Nanobody mutations against (+)-neomenthol dehydrogenase

The target is (+)-neomenthol dehydrogenase from fabids, possibly a single domain of it: MHRWGSKETVVVVTGGNRGIGFEICRQLAGHGVTVVLTSRDESVGVESAKVLQEGGLMEVACHQLDILDPSSINQFADWLKENYGGLDILVSF

Starting nanobody, numbered sequentially along the chain: QVQLQESGGGLVQAGGSLRLSCAASGNNIRYHGIGWYRQAPGKEREFVAAIGPTDVTKYADSVKGRFTISRDNAKNTVYLQMNSLKPEDTAVYYCASRLNRYWGQGTQVTVSS

Here is the predicted structure of the unmutated complex.
């Protein structure tokens, strides 16, 4: 059940493939928040999102993002706008 | 604008098969999962099956082994193959996405004994 109202709230988590970032993804998605898990390595991000989906969080998406690479940032921003209309909250580590 | 459109429903004899389609627009199924739900007259809507963006699938116990969910990303369409149909599968079937924020109009499936 969504505590934040009916509007889709989109949270992007950098480094969501491990540690604190992964746990934040799990907890936010568990509360019905739309979560985009990002990682520098696409394949690791896909596997992390798959773990969360297997745990019942079927809507957690992932995308490659390297905050030190302008090309990666631009590609991610375009993808995010196209598929989510943007973001509401950025959690960066 | 996210729109979901179900198709493929109809009347079928018990033991028969149907394939339902959920065609999405404004909702890229590569990144947004799709779930199937059904509602029989006088009953609450119930979960049937879902497929996520990494192809993880889930099924209600009542349909496991009989129903298979799949997707075709190129057509932006999710399929529900329903085999060994029973009268108790009779319902309106809906697809939904984005944490059930968007729903299709539904397609009627009627299984005669």
């Amino acid at each position: 059940m969504h505590r934040w109202g009916s509007k889709e709230t989109v949270v992007v988590v950098t480094g969501g493939n491990r540690g604190i970032g992964f746990e934040i993804c799990r907890q936010l998605a568990g509360h019905g928040v739309t979560v985009v898990l990002t990682s520098r390595d696409e394949s690791v991000g896909v596997e992390s999102a798959k773990v969360l989906q297997e745990g019942g969080l079927m809507e957690v998406a992932c995308h490659q993002l390297d905050i030190l690479d302008p090309s990666s940032i631009n590609q991610f921003a375009d993808w995010l706008k196209e598929n989510y209309g943007g973001l509401d909250i950025l959690v960066s580590f | 604008q996210v729109q979901l459109q179900e198709s493929g429903g109809g009347l079928v004899q018990a033991g028969g098969s149907l394939r339902l389609s959920c065609a999405a627009s404004g909702n890229n199924i590569r990144y947004h999962g799709i779930g199937w739900y059904r509602q029989a007259p006088g009953k609450e809507r119930e979960f049937v099956a879902a497929i996520g963006p990494t192809d993880v699938t889930k099924y209600a116990d009542s349909v496991k082994g009989r129903f298979t969910i799949s997707r075709d990303n190129a057509k932006n369409t999710v399929y529900l193959q329903m085999n060994s149909l029973k009268p108790e599968d009779t319902a309106v079937y809906y697809c939904a996405s984005r944490l059930n924020r968007y729903w299709g109009q539904g397609t009627q499936v009627t299984v005669s004994s």

All structures and binding effects here are computed rather than measured, and may be mistaken.

Step 1 mutates the binder's H to L at position 32, in CDR1. The variant is a much poorer predicted binder than the starting design, which remains the reference. H32 hydrogen bonds to the backbone of target N83 and rests against target Y84, whereas with leucine the complex cannot be modelled reliably. Leucine has no polar side-chain atoms, so the loss of that bond is a plausible cause.

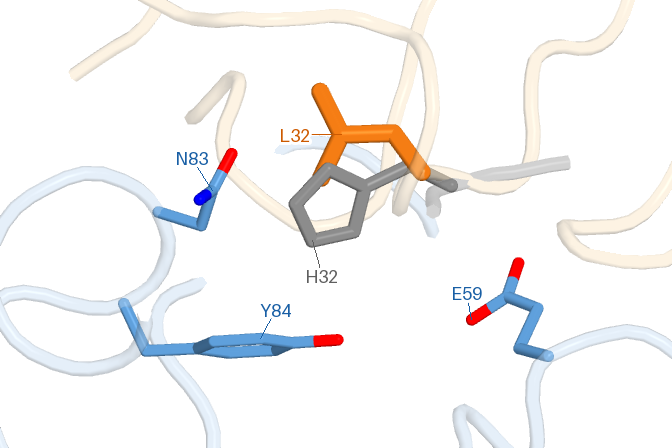
H to L at position 32, with the old side chain in gray, the new one in orange, and target E59, N83 and Y84 in blue. Here and below, any dashes link polar atoms that lie close in one sampled model; a bond that most other predictions lack is treated as absent in the text.

Step 2 combines V to I at position 56 and K to R at position 58, both in CDR2, with L to P at position 99 in CDR3. It underperforms the reference in silico by a wide margin. In the reference, V56 lies against target K50, Q53, E54 and M58, K58 bonds to the target's E54 backbone and touches M58, and L99 meets target G32 and E59. The variant has no dependable placement. Proline may distort CDR3, but its effect cannot be separated from the two conservative changes.

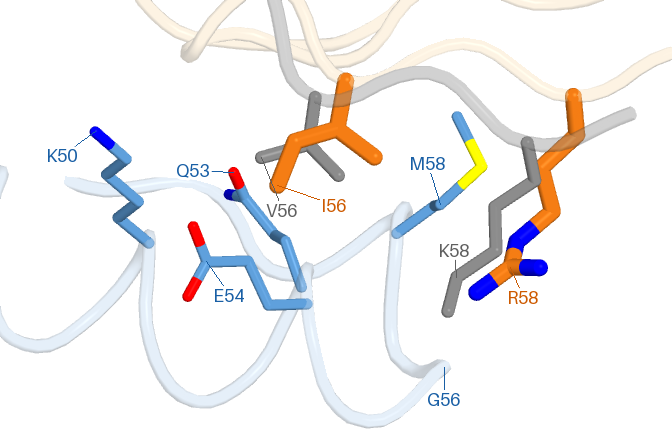
V to I at position 56 and K to R at position 58, with target K50, Q53, E54 and M58.

Step 3 makes G to E at position 52 in CDR2, L to N at position 99, and R to W at position 101 in CDR3. The result is far inferior by the score, and its binding mode is uncertain. Glutamate adds bulk and charge where glycine only grazes target Q53 and M58, while asparagine removes leucine's nonpolar surface. Tryptophan replaces an arginine that touches target E8 and hydrogen bonds to T34. Any of these could be responsible.

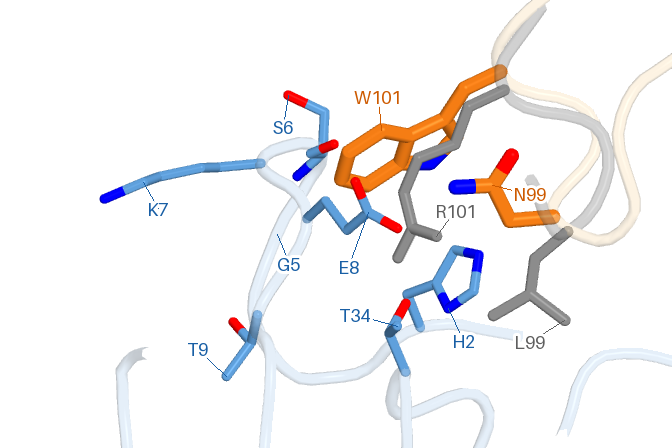
R to W at position 101 and L to N at position 99, laid onto the reference pose, with target K7, E8, T9 and T34.

Step 4 changes H to K at position 32, G to W at position 33 in CDR1, and V to T at position 56. This is a far poorer predicted binder, with no trustworthy model of the complex. The reference G33 sits close enough to form a backbone hydrogen bond with target E59, so tryptophan may not fit. The histidine ring is also gone and position 56 is more polar, which leaves the cause open.

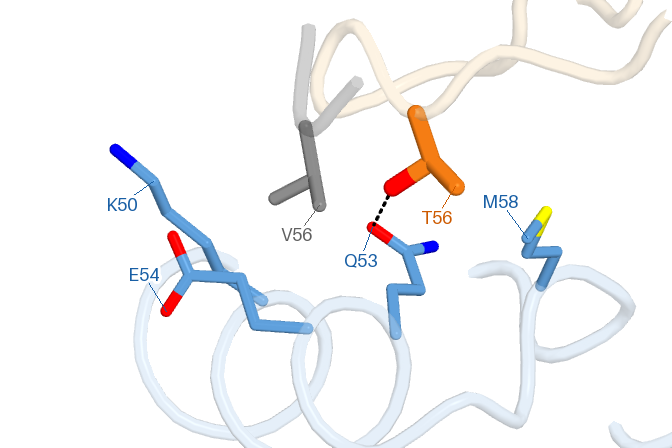
V to T at position 56, with target K50, Q53, E54 and M58.

Step 5 is P to S at position 53, in CDR2. It outperforms the starting design in silico and becomes the reference. Proline simply rests against Q53 on a target helix, while serine hydrogen bonds to it. The binder's H32 also gains a bond to target Y84 and its T54 reaches target A49, though its K58 leaves target M58. A small hydroxyl side chain probably suits the glutamine amide, and removing the proline ring may let the loop settle.

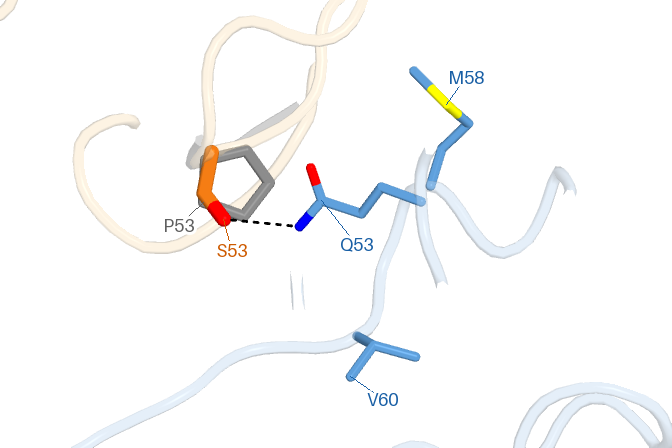
P to S at position 53, with target Q53, M58 and V60.

Step 6 pairs G to A at position 33 with D to G at position 55, in CDR2. The pair is superior by the score, and both mutations carry forward. A33 keeps the backbone bond to target E59 and adds contact with the nonpolar side chain of target M58. D55 has no lasting contact, and G55 only brushes target Q53. Nearby, the binder's H32 trades its bond to target Y84 for bonds to E59 and the N83 backbone, and Y31 picks up contact with N83. The added methyl offers a reasonable explanation, but neither mutation is tested alone.

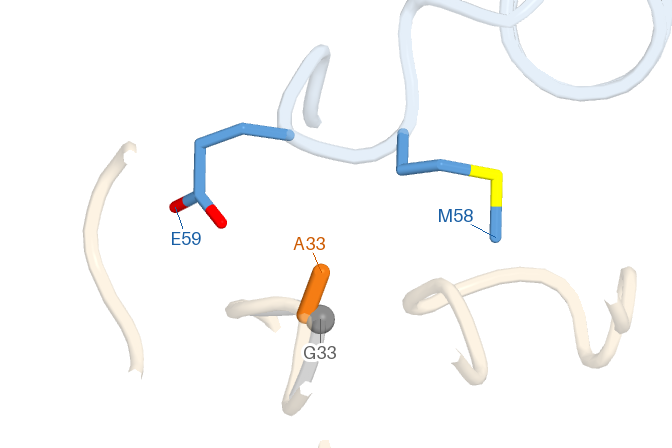
G to A at position 33, with target M58 and E59.

Step 7 introduces S to L at position 53 and Y to E at position 102, in CDR3. The variant badly underperforms in silico and cannot be placed on the target with confidence. Leucine is larger than serine and cannot reproduce its side-chain bond to target Q53. Y102 has no persistent target contact, although a new charge there could act indirectly.

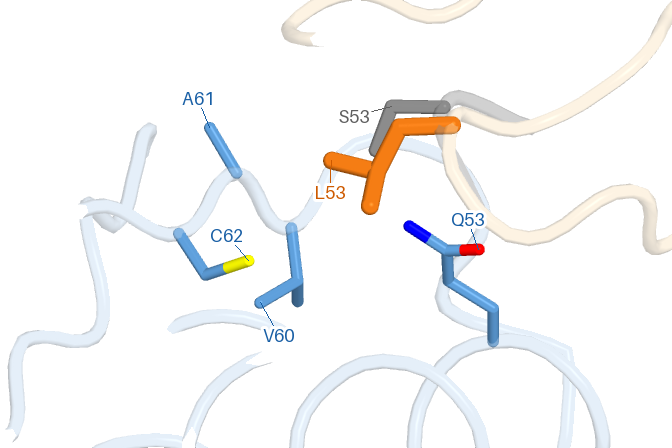
S to L at position 53, with target Q53, V60, A61 and C62.

Step 8 tries S to I at position 53 alone. It is a much poorer predicted binder than the reference. Isoleucine touches A61 on a target strand, but the bond to target Q53 disappears, as does the one between binder H32 and target E59. The new hydrophobic contact apparently does not make up for the two polar ones.

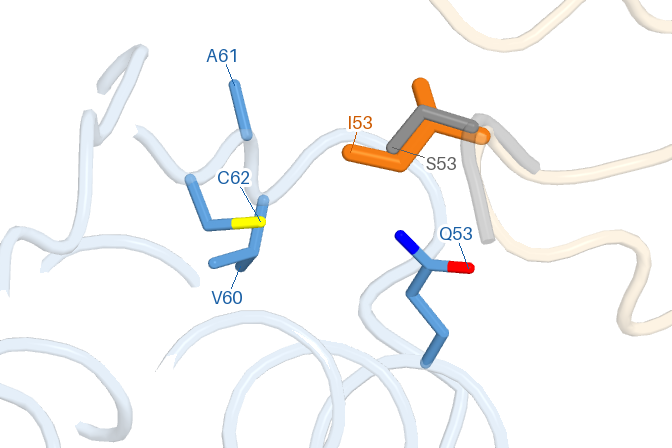
S to I at position 53, with target Q53, V60, A61 and C62.

Step 9 makes three CDR2 mutations: G to A at position 52, T to Q at position 54, and G to L at position 55. Together they are superior by the score and form the new reference. A52 fits against target Q53 and M58, which glycine hardly reaches. Q54 retains the backbone bond to target Q53 and contact with K50, exchanges A49 for V46 farther along the helix, and gives up threonine's second bond to Q53. L55 stays marginal, and the binder's V56 loses target M58. Fuller packing at 52 and longer reach at 54 may both help, though their shares are unknown.

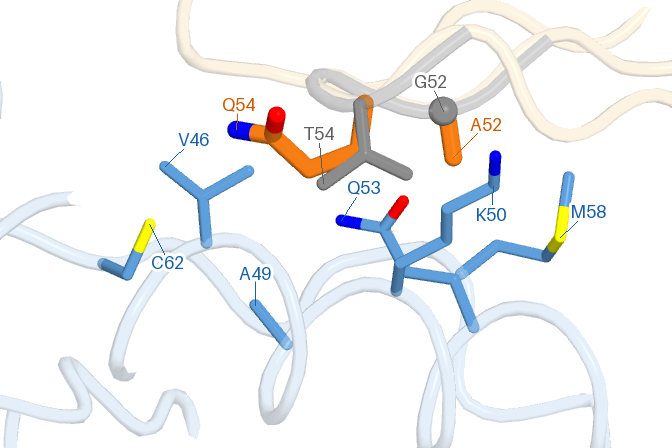
T to Q at position 54 and G to A at position 52, with target V46, A49, K50, Q53 and M58.

Step 10 is Y to V at position 31, in CDR1. The variant is a better predicted binder and takes over as the reference. Tyrosine contacts target W79 and N83, and valine keeps both while adding Y84. Elsewhere, the binder's V56 loses target K50. A compact, branched side chain seems to nestle into this aromatic helical patch more easily than a large ring.

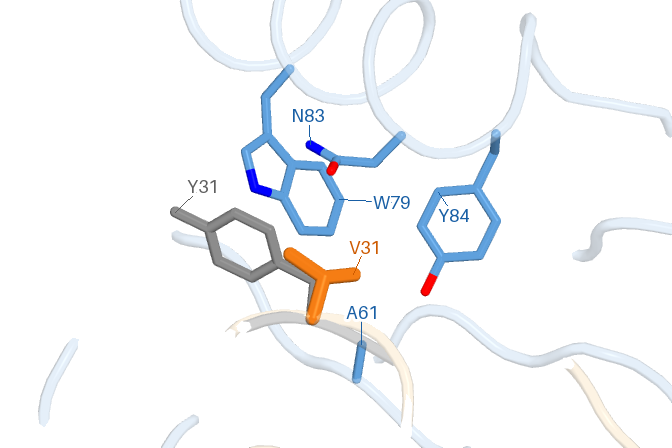
Y to V at position 31, with target A61, W79, N83 and Y84.

Step 11 changes V to L at position 31, H to N at position 32, and A to K at position 33. The combination is far inferior by the score. K33 forms a salt bridge with target E59 and still touches M58, but the backbone bond is gone. N32 bonds to target Y84 in place of histidine's bonds to E59 and N83, and L31 holds no steady contact. The binder shifts, and its Q54 leaves target V46. One new charge pair appears too little to offset the disrupted CDR1 fit.

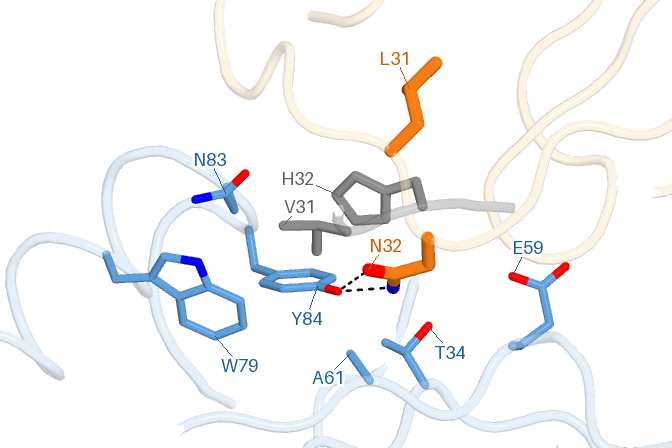
H to N at position 32 and V to L at position 31, with target E59, W79, N83 and Y84.

Step 12 mutates A to K at position 52. It underperforms the reference heavily in silico. Alanine sits snugly against target Q53 and M58, whereas lysine yields no reliable complex. The space is probably too tight for a long, charged side chain.

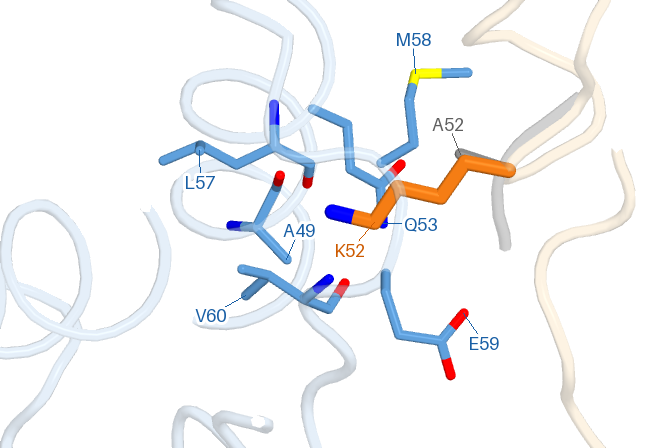
A to K at position 52, laid onto the reference pose, with target Q53, M58, E59 and V60.

Step 13 tries A to T at position 52, giving a far poorer predicted binder. Threonine keeps both of alanine's contacts and adds a hydrogen bond to target Q53, and the binder's V56 regains target K50. However, the binder's H32 and A33 both lose their bonds to target E59, and A33 leaves M58. The extra bulk may prop CDR1 away from this target loop, so a local gain costs contacts elsewhere.

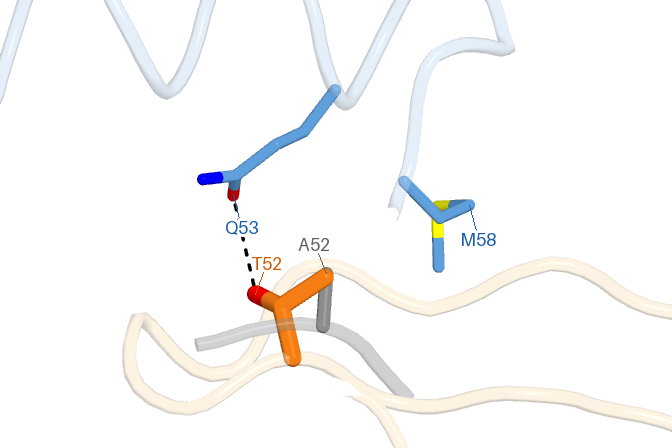
A to T at position 52, with target Q53 and M58.

Step 14 is I to A at position 51, in CDR2. The variant is far inferior by the score. Either residue only skims target M58, and the binder actually gains contacts, from V56 to target M58 and from K58 to target E54. The contacts do not explain the result. Isoleucine here commonly faces a nanobody's core and may support the loop.

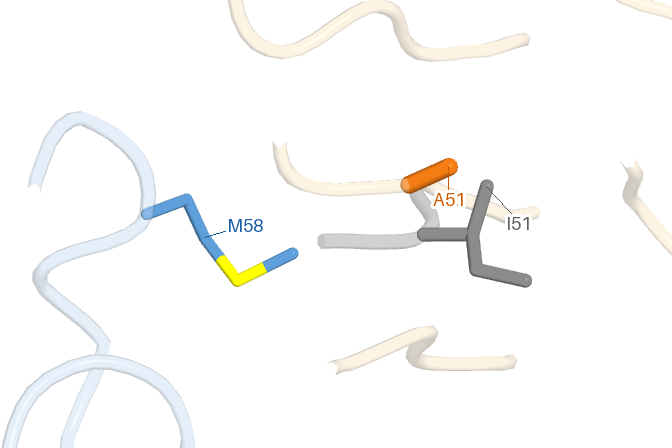
I to A at position 51, with target M58.

Step 15 changes I to L at position 51. It strongly underperforms in silico, and the modelled pose is unreliable. The slight contact of I51 with target M58 hardly accounts for this. Since leucine matches isoleucine in size and hydrophobicity, the exact branching may matter to the shape of CDR2.

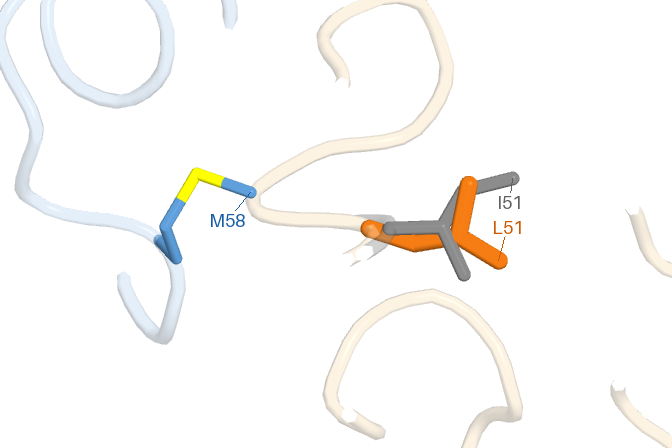
I to L at position 51, laid onto the reference pose, with target M58.

Step 16 makes A to V at position 52. This is a much poorer predicted binder, with no convincing docked arrangement. Valine brings two more methyl groups to the spot where alanine meets target Q53 and M58. Alongside lysine and threonine, it suggests a limit on size regardless of polarity.

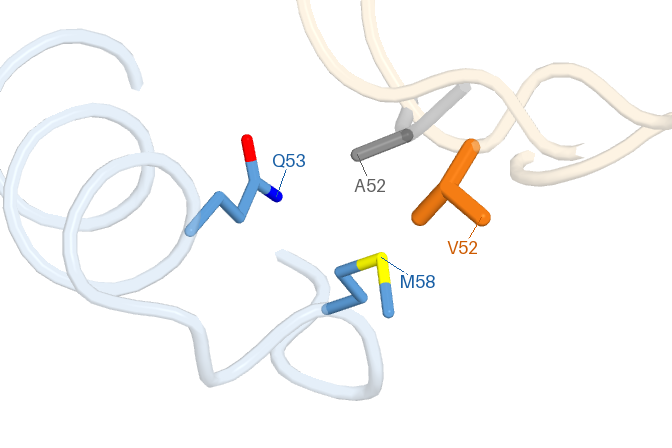
A to V at position 52, with target Q53 and M58.

Step 17 combines S to E at position 53 with R to K at position 101. The pair is far inferior by the score. E53 loses serine's bond to target Q53 and makes only glancing contacts. In the reference, R101 forms a salt bridge with target E8 and hydrogen bonds to T34 and the K7 backbone, while K101 merely grazes target S6, K7 and E8. The binder's H32 also loses its bond to target N83, and Q54 its bond to target Q53. Lysine keeps the charge but lacks arginine's multiple donor groups, though either mutation could drive the decline.

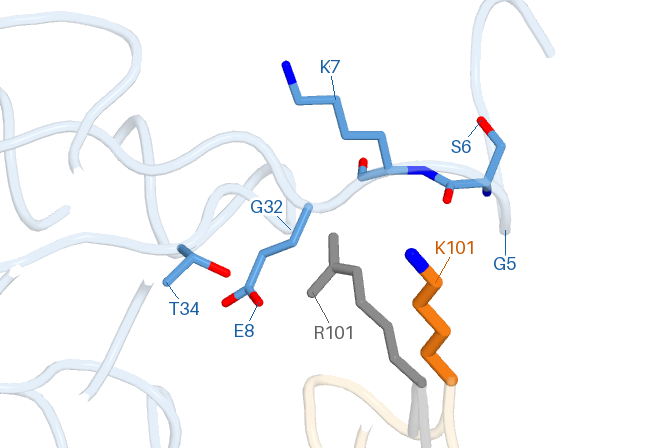
R to K at position 101, with target S6, K7, E8 and T34.

The best design is the reference from step 10, a far better predicted binder than the start, with a confidently modelled interface. It carries V31, A33, A52, S53, Q54 and L55: QVQLQESGGGLVQAGGSLRLSCAASGNNIRVHAIGWYRQAPGKEREFVAAIASQLVTKYADSVKGRFTISRDNAKNTVYLQMNSLKPEDTAVYYCASRLNRYWGQGTQVTVSS

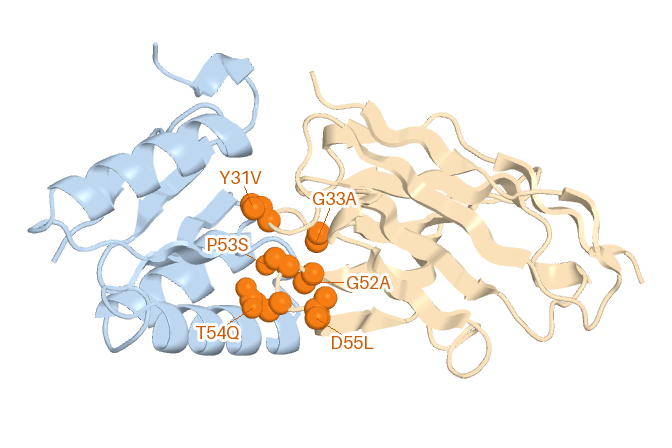
The whole final complex, with the target in pale blue, the binder in pale orange, and side chains that differ from the start as orange spheres.

The predictions favor a close fit built on small side chains and hydrogen bonds. In CDR1, they favor compact valine at 31 against target W79, N83 and Y84, histidine at 32 bridging target E59 and the N83 backbone, and alanine at 33 touching target M58 while its backbone bonds to E59.

In CDR2, the interface centers on target Q53. The favored arrangement has nothing larger than alanine at 52, a small hydroxyl at 53, and glutamine at 54 lying along the target helix, with V56 beside it and isoleucine retained at 51. In CDR3, R98 and R101 supply positive charge for target E8, and L99 covers target G32 and E59, although none of these three is tested alone.

The predictions argue against added bulk at 52, large side chains at 53, and replacing H32 or I51. They also disfavor gaining a new contact at the expense of the CDR1 hydrogen bonds to target E59.